# Substitutions in a minibinder against dihydrodipicolinate reductase

The starting design was a 94-residue minibinder modelled with its first and fourth helices against dihydrodipicolinate reductase from Pseudooceanicola antarcticus. All structures and outcomes here are model predictions, untested by experiment.

Target sequence: MCQTTSSALPTPIATVALAMSLLSTIPAPAGAEDFLPIETRADFLDLVDGAKLTTLGMTLYIRSDGRITGTAYGARLRGEWEWSDAYFCRTLSWGGQNLPLNCHSVTLLSRTLRMTEQEGQGTFVDFFLQN

Starting design: QSKKEKMLEGALDALAKELKKSKDPKDKKVLKEYKKIAKKYKKDPKKLIKELKKLGKKASPKMKRYFRQLIKVIATIFILPSGFPNVDFDEDDQ

In silico complex, binder last:
């Protein structure tokens, strides 16, 4: 029965639709949905150029000229990056170890930049942006 | 002391400092066990990784991520120069 609040029946259309709407709007779990995708090189650089990125014992700088510099656990980090499709793709060297190319999906929540390996299929690391 | 040993000491110290800063009571107990594991197994990276995986399960969610990162670092230094072990501490696994 479809009804408004002012007629003979309460809004059963709206009540049924409201019940379906309430069921349809049951919130998904918070977390990954709060992170917004960064899909272009330009938007990525707007965030990281000139910023200090930190996580456990590591400091990174991602430069507009395609270089990565930083330190981790008393050793220098160096690398190169490019933006390919919607991904941050980089190689790194650290303490005599060469880490192979890995392309990350990039997402942002506030000042937390989340990089997820293997084009979003792998594990993630959260970097905190500090200016 | 070798370069690899210095890097390991730095990584172990970084996690100890983060555990010490944590206000979650679980992480105080974790810090005590962490110091013992780090001292006992610092010359046996494979066993160190195994014990850190076990201990990381007891840590707060934020520290679980740091345990995962530390395990990746140790593997990179000593074990798997071409890749990282996949470590999952998600609460769904508990």
């Amino acid at each position: 029965m479809c009804q408004t609040t002012s007629s003979a029946l309460p809004t059963p259309i709206a009540t049924v639709a409201l019940a379906m709407s309430l069921l349809s709007t049951i919130p998904a779990p918070a977390g990954a949905e709060d992170f917004l995708p960064i899909e272009t090189r330009a938007d990525f650089l707007d965030l990281v150029d000139g910023a200090k990125l930190t996580t456990l014992g590591m400091t990174l700088y991602i430069r507009s000229d395609g270089r990565i510099t930083g330190t981790a656990y008393g050793a220098r980090l160096r690398g190169e990056w490019e933006w390919s499709d919607a991904y941050f793709c980089r190689t790194l060297s650290w303490g005599g170890q060469n880490l192979p190319l890995n392309c990350h999906s990039v997402t942002l929540l506030s000042r937390t930049l989340r990089m997820t390996e293997q084009e979003g299929q792998g594990t993630f690391v959260d970097f905190f942006l500090q200016n | 002391q070798s370069k690899k040993e210095k890097m390991l000491e730095g990584a172990l110290d970084a996690l100890a400092k983060e555990l010490k800063k944590s206000k979650d009571p679980k992480d105080k107990k974790v810090l005590k066990e962490y110091k013992k594991i780090a001292k006992k197994y610092k010359k046996d990276p494979k066993k160190l990784i195994k014990e850190l995986k076990k201990l990381g399960k007891k840590a707060s969610p934020k520290m679980k991520r740091y345990f995962r990162q530390l395990i990746k670092v140790i593997a990179t230094i000593f074990i798997l120069p071409s890749g990282f072990p996949n470590v999952d501490f998600d609460e769904d696994d508990q």

On helix 1, Met7 lay against target Ala75, Trp94 and Gly95, while Ala11, Ala14 and Glu18 covered target Tyr73 and Leu56. Helix 4 placed Val73, Thr76 and Ile77 on target Trp94 and made polar contacts through Gln69 and Lys72.

Each candidate was made from and compared with the parent, the best design so far, and only improvements were carried forward. Residues belong to the binder unless labelled as the target's.

## Lys6Leu/Gly10Pro/Ala14Arg/Tyr66Ala

Lys6 and Gly10 grazed target Tyr73, Tyr66 rested on target Leu56, and Ala14 touched both. Predicted binding was sharply down against the parent. No reliable pose emerged. Proline may have disrupted helix 1, or arginine crowded the interface, but neither was tested alone.

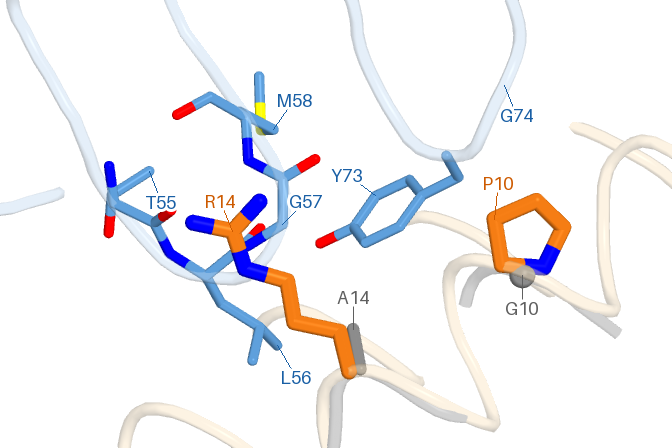
Ala14Arg and Gly10Pro overlaid on the parent's pose near target Leu56 and Tyr73, with old side chains gray, new ones orange and target residues blue. Dashes in these pictures mark polar contacts in a single prediction; the discussion ignores those that don't recur across predictions.

## Gly10Asp

Gly10, on helix 1, made only glancing contact with target Tyr73. Its replacement by aspartate was predicted to be affinity-enhancing, and this candidate became the parent. Asp10 packed against that tyrosine, probably supplying surface that glycine lacked while keeping the helical backbone intact.

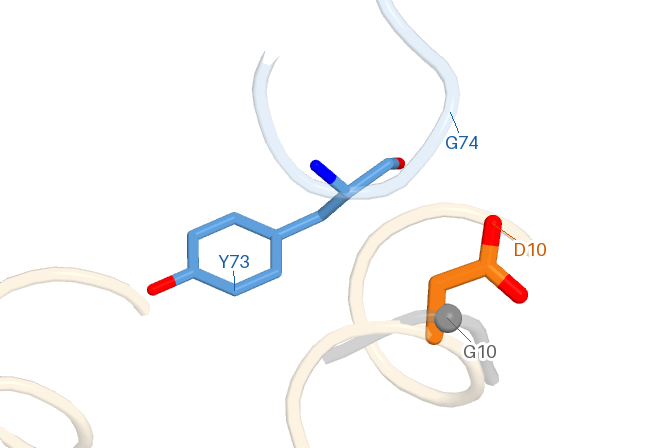
Gly10Asp beside target Tyr73 and Gly74.

## Lys72Ala/Ser82Gly/Phe84Asn/Phe89Leu

Lys72 formed a salt bridge with target Glu117 and a hydrogen bond to target Thr123. In the binder's tail, Ser82 brushed target Pro100, Phe84 met target Asn98, and Phe89 met target Gly96 and Gln97. The modelled candidate seemed to bind about as strongly as the parent. The pose shifted and these contacts disappeared, with Gly82 just reaching target Gln97, suggesting that they were dispensable or compensated.

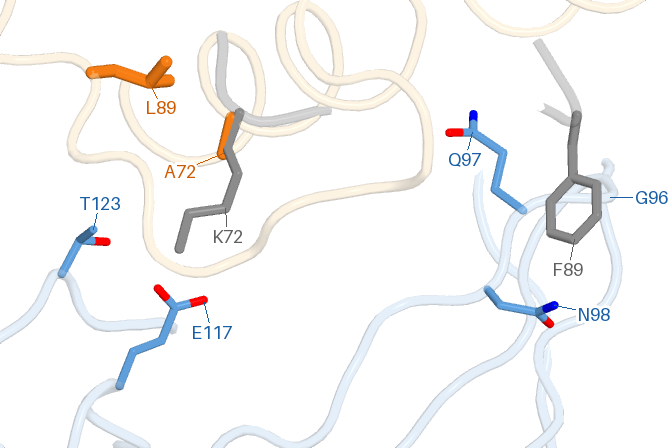
Lys72Ala and Phe89Leu with target Gly96, Gln97, Glu117 and Thr123.

## Leu15Ile

Leu15, on helix 1, scarcely reached target Leu56. Under Leu15Ile, predicted affinity fell steeply, and the binder could not be placed reliably. So slight a contact does not explain the loss; leucine's particular shape may support the binder's own packing.

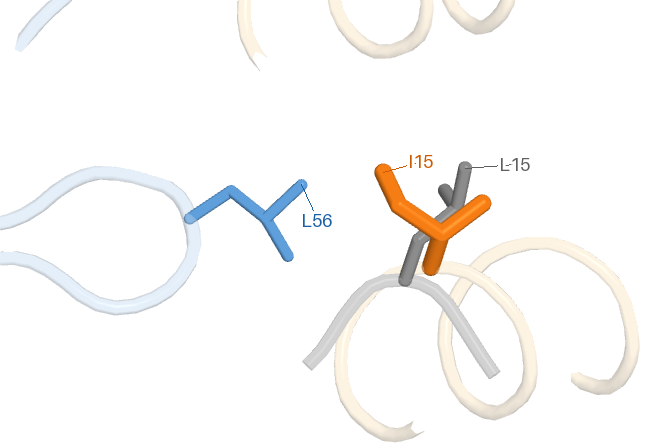
Leu15Ile beside target Leu56.

## Lys4Asp/Asp10Pro/Leu15Met/Asp90Ser

Asp10 lay on target Tyr73, Lys4 and Leu15 skimmed target Gln97 and Leu56 respectively, and Asp90 had no stable partner. The substitutions were predicted to give a much poorer binder than the parent. No dependable pose was found. Proline, which cannot donate a helical backbone hydrogen bond, was again a plausible cause, as was the loss of Leu15.

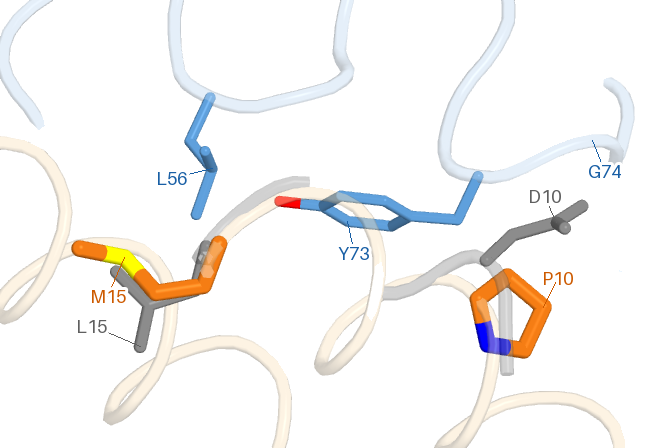
Asp10Pro and Leu15Met with target Leu56, Tyr73 and Gly74.

## Lys3Gly/Asp10Asn/Arg65Tyr/Phe89Trp

In the parent, Lys3 had no lasting contact, Asp10 touched target Tyr73, and Phe89 touched target Gly96 and Gln97. Arg65 leaned on target Phe124 and paired with target Asp126. When the substitutions were introduced, computed affinity held. In a shifted pose, Asn10 and Tyr65 kept their partners and hydrogen-bonded to the backbones of target Tyr73 and Asp126, while Trp89 moved to target Thr123. These gains may have offset losing the salt bridge and Gln69's contact with target Val125.

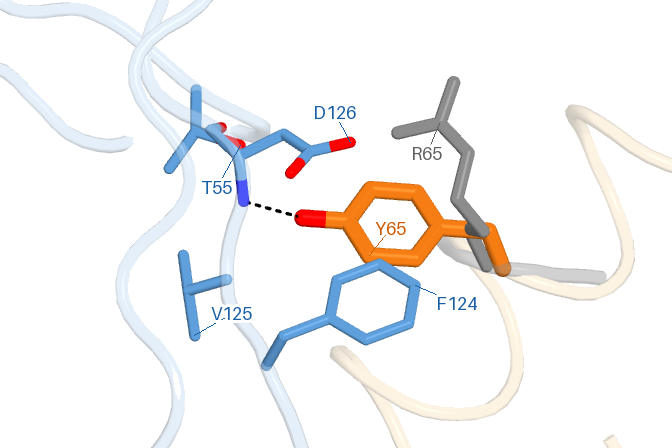
Arg65Tyr with target Phe124, Val125 and Asp126.

## Gln69Asn

Gln69, on helix 4, hydrogen-bonded to target Thr55 and lay against target Leu56 and Val125. With asparagine there, predicted binding was far below the parent's, and no convincing pose remained. Asparagine keeps the amide but is one methylene shorter, so reaching target Thr55 probably required glutamine's length and geometry.

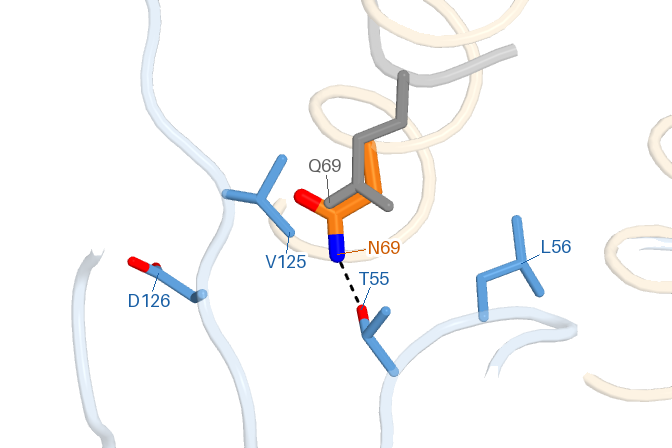
Gln69Asn with target Thr55, Leu56 and Val125.

## Asp10Ile/Gln69His/Thr76Ile/Ser82Glu

Asp10 contacted target Tyr73, Gln69 bonded to target Thr55, Thr76 sat on target Trp94 and Leu99, and Ser82 grazed target Pro100. The prediction classed this candidate as affinity-reducing. The pose moved, with Ile10 keeping its partner, Ile76 adding target Gln97 and Glu82 unengaged. His69 still touched target Thr55 but hydrogen-bonded to target Tyr73 instead, possibly a poor exchange.

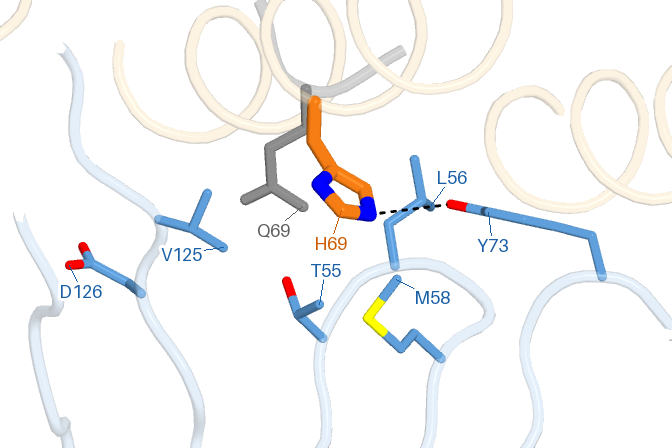
Gln69His with target Thr55, Leu56, Met58 and Tyr73.

## Val73Trp/Ile77Thr/Pro81Tyr/Phe84Leu

Binder Val73 rested on target Tyr73, and Ile77 met target Trp94 while making a backbone hydrogen bond with target Gln97. Phe84 and, faintly, Pro81 touched target Asn98. The modelled candidate appeared to bind less strongly than the parent. Trp73 reached both target aromatics, but Thr77 only skimmed target Trp94, Thr76 left it, and both altered tail residues disengaged. The bulky indole may have displaced helix 4.

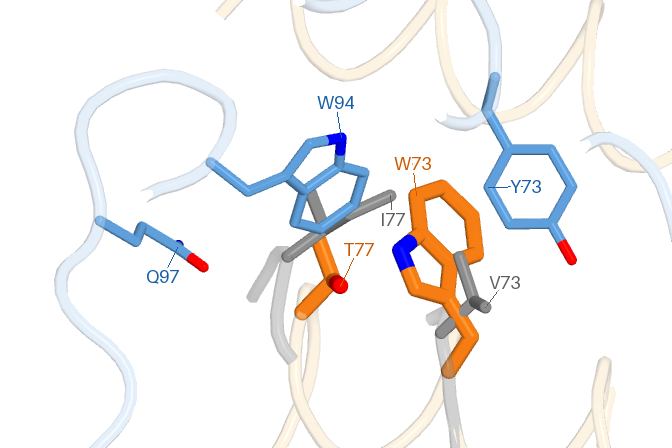
Val73Trp and Ile77Thr with target Tyr73, Trp94 and Gln97.

## Val73Ala/Phe84Met

Val73 faced target Tyr73 from helix 4, and Phe84 lay on target Asn98. Under these substitutions, predicted affinity rose greatly, and the candidate became the parent. The pose shifted, with Ala73 still on the tyrosine and Met84 making no persistent contact. The smaller alanine may have let the helix seat better, although the two substitutions were not separated.

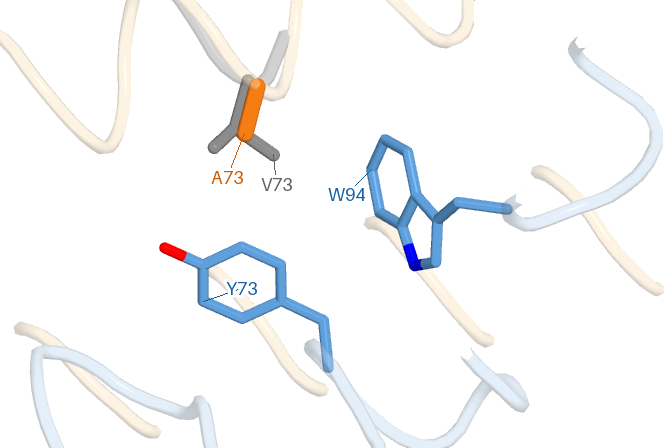
Val73Ala near target Tyr73 and Trp94, with the previous binder overlaid on the new pose.

## Ala14Leu/Arg65Val

Ala14 nestled against target Leu56 and Tyr73, while Arg65 touched target Phe124 near the like-charged target Arg114. The pair was predicted to make a far weaker binder. Leu14 merely brushed target Leu56 and Gly57, and Val65 moved to target Phe128. Despite new contacts from Arg68 and Lys72, Asp10 left target Tyr73 and Gln69 lost its hydrogen bond, suggesting that bulk at position 14 pushed the binder out of register.

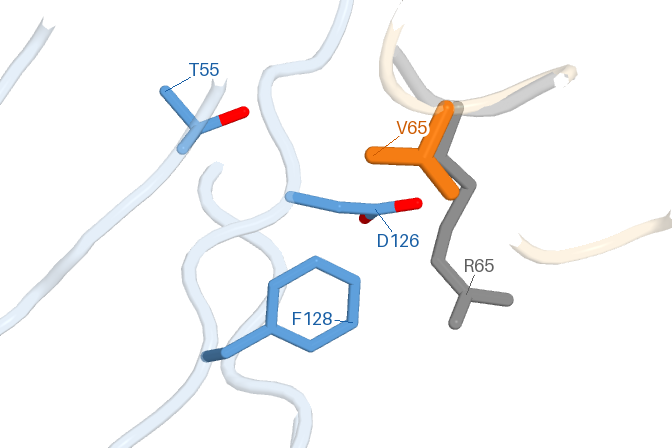
Arg65Val near target Thr55, Asp126 and Phe128, with the parent overlaid on the new pose.

## Tyr66Leu/Ala73Val/Asp93Val/Gln94Glu

Tyr66 covered target Leu56 and Ala73 met target Tyr73; Asp93 had no stable contact, and Gln94 grazed target Pro29. When these were replaced, computed affinity dropped sharply. In an altered pose, Leu66 hardly reached target Leu56, Val73 kept its partner, and neither terminal residue engaged. Losing the aromatic ring at 66, enlarging 73, or both may have been responsible.

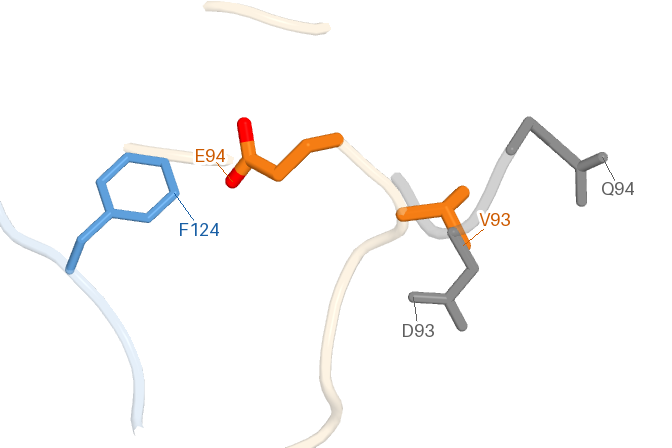
Gln94Glu and Asp93Val with target Phe124, the parent overlaid on the new pose.

## Asp10Ile/Ala14Glu/Tyr66Leu/Ala73Thr

All four original residues lay on the patch formed by target Leu56 and Tyr73. Predicted binding was down heavily against the parent. Ile10 and Thr73 retained the tyrosine, but Glu14 moved to target Gly57, Leu66 nearly lost target Leu56, and Leu15 no longer packed there. A larger, charged residue at 14 probably suited this hydrophobic patch poorly, though it was not isolated.

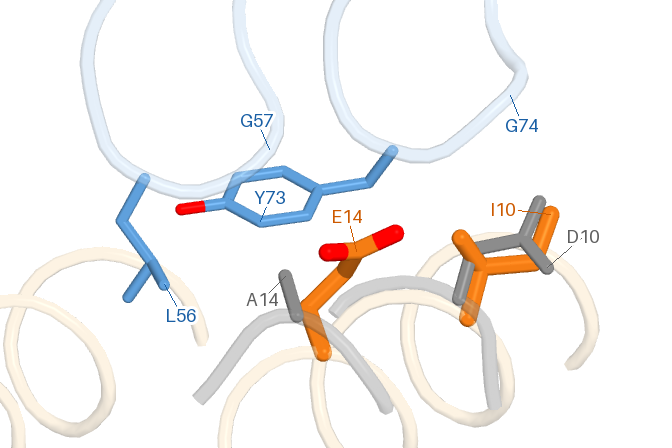
Ala14Glu and Asp10Ile with target Leu56, Gly57 and Tyr73.

## Thr76Ile

Thr76, on helix 4, rested against target Trp94. Isoleucine was predicted to be affinity-neutral and was not retained. It added contacts with target Gln97 and Leu99, and Ala73 reached target Trp94, so extra hydrophobic contact here apparently brought little benefit.

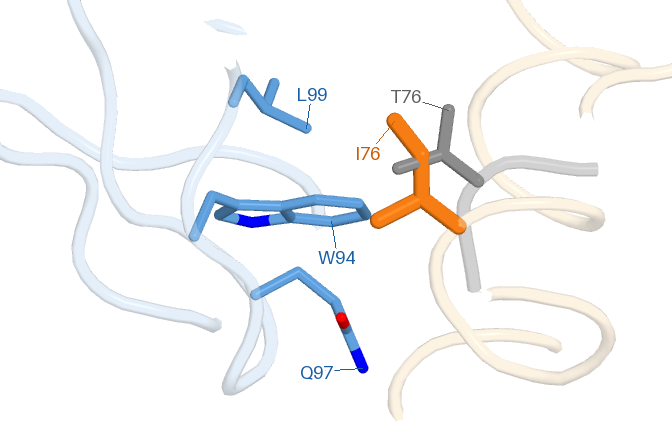
Thr76Ile with target Trp94, Gln97 and Leu99.

## Ala73Gln/Ile77Asp

Ala73 and Ile77 lay on target Tyr73 and Trp94, respectively. In the model, the candidate seemed to bind far less strongly than the parent. It had no reliable pose, plausibly because burying an amide and a carboxylate against aromatic rings would cost them their hydration.

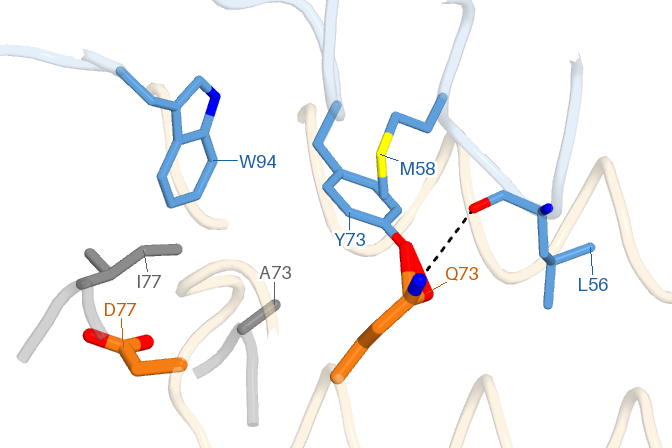
Ala73Gln and Ile77Asp with target Tyr73 and Trp94.

## Tyr66Leu/Ala73Thr

Tyr66 and Ala73 contacted target Leu56 and Tyr73, respectively. Under this pair, expected affinity fell greatly, and no trustworthy pose was obtained. The pair was thus damaging without any change to helix 1, although the contributions of the lost ring and the branched threonine remained unresolved.

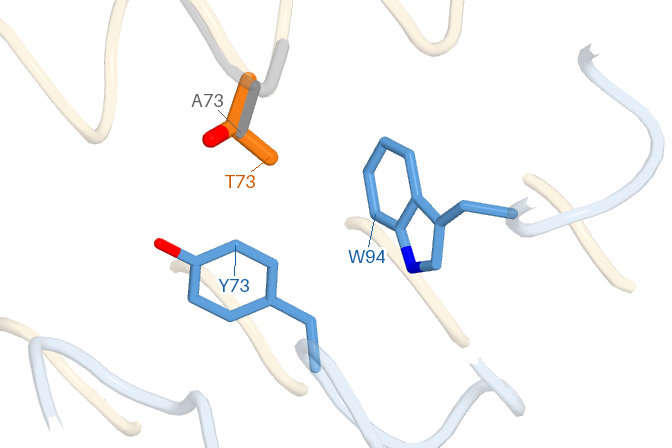
Ala73Thr overlaid on the parent's pose near target Tyr73 and Trp94.

## Lys4Arg/Leu15Met/Arg65Lys/Gln69Asn

Lys4 skimmed target Gln97, Leu15 and Arg65 lay on target Leu56 and Phe124, and Gln69 bonded to target Thr55. These chemically conservative substitutions were predicted to leave a much poorer binder. Its placement was uncertain. Gln69Asn had done the same alone in an earlier parent and may have sufficed here.

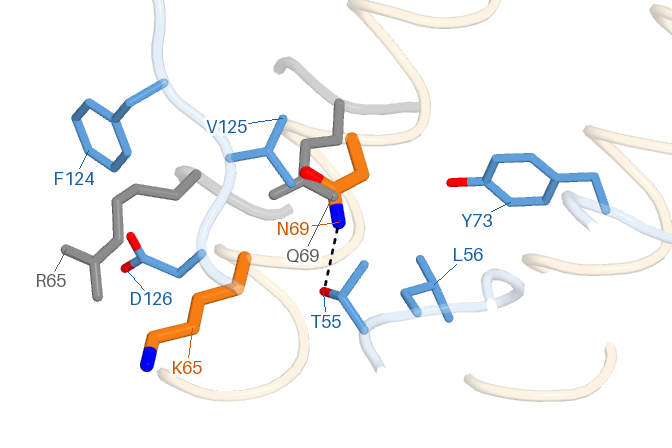
Gln69Asn and Arg65Lys with target Thr55, Phe124, Val125 and Asp126.

## Glu51Lys/Leu70Thr/Ile77Leu/Asn86Gln

Ile77 touched target Trp94 and Leu70 grazed target Leu56, whereas Glu51 on helix 3 and Asn86 in the tail had no stable target partners. When the substitutions were introduced, predicted affinity rose, and all were kept. Leu77 spanned target Trp94 and Gly95, Thr70 brushed target Leu56 and Tyr73, and Lys51 and Gln86 stayed unengaged. Ala73 gained target Trp94 as Met7 lost it, and Leu15 lost its packing on target Leu56. Leucine may have fitted the indole better, but no substitution could be credited individually.

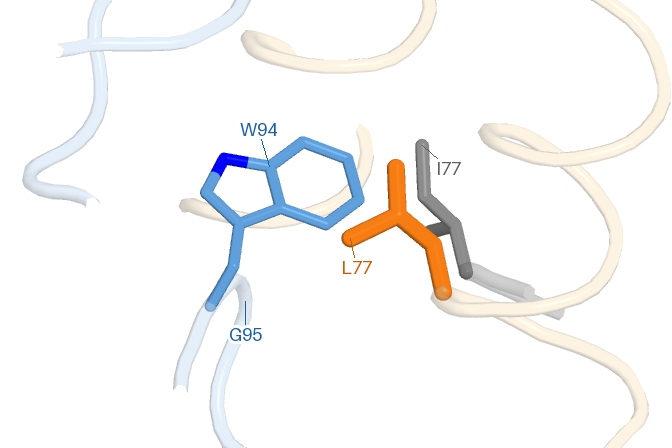
Ile77Leu with target Trp94 and Gly95.

## Gly10Asp/Glu51Lys/Leu70Thr/Val73Ala/Ile77Leu/Phe84Met/Asn86Gln

The best design carried these seven substitutions. It was predicted to bind far better than the starting design, with a confidently modelled interface.

Final design: QSKKEKMLEDALDALAKELKKSKDPKDKKVLKEYKKIAKKYKKDPKKLIKKLKKLGKKASPKMKRYFRQTIKAIATLFILPSGMPQVDFDEDDQ

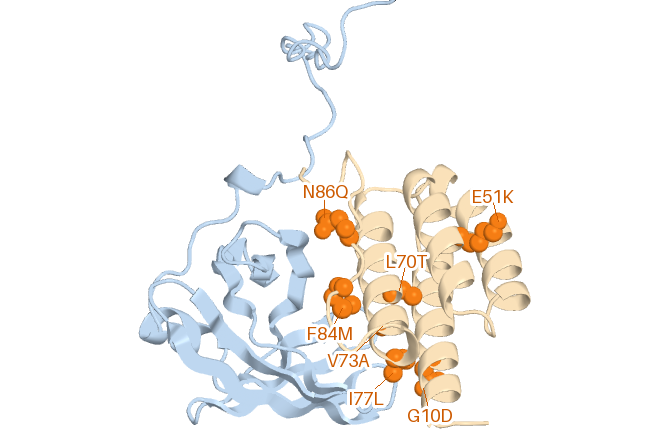
The final complex, with the target pale blue, the binder pale orange and side chains that differ from the start as orange spheres.

## What the predictions favored

The predictions favored two helices fitted closely over target Leu56, Tyr73 and Trp94. The preferred binder had small alanines at 14 and 73, a side chain such as aspartate at 10, tyrosine at 66, leucine at 15 and an aliphatic residue at 77; threonine and isoleucine served about equally at 76. The preferences at 14, 66, 73 and 77 were inferred from combined substitutions only.

The clearest polar requirement was Gln69, reaching target Thr55. Arg65 and Lys72 formed salt bridges with target Asp126 and Glu117 in the final design, but both appeared replaceable in an earlier parent, as did the tail contacts. The predictions argued against shortening Gln69 or reshaping Leu15 and, less directly, against proline in helix 1, bulk at 14 or 73, and polar residues at 77.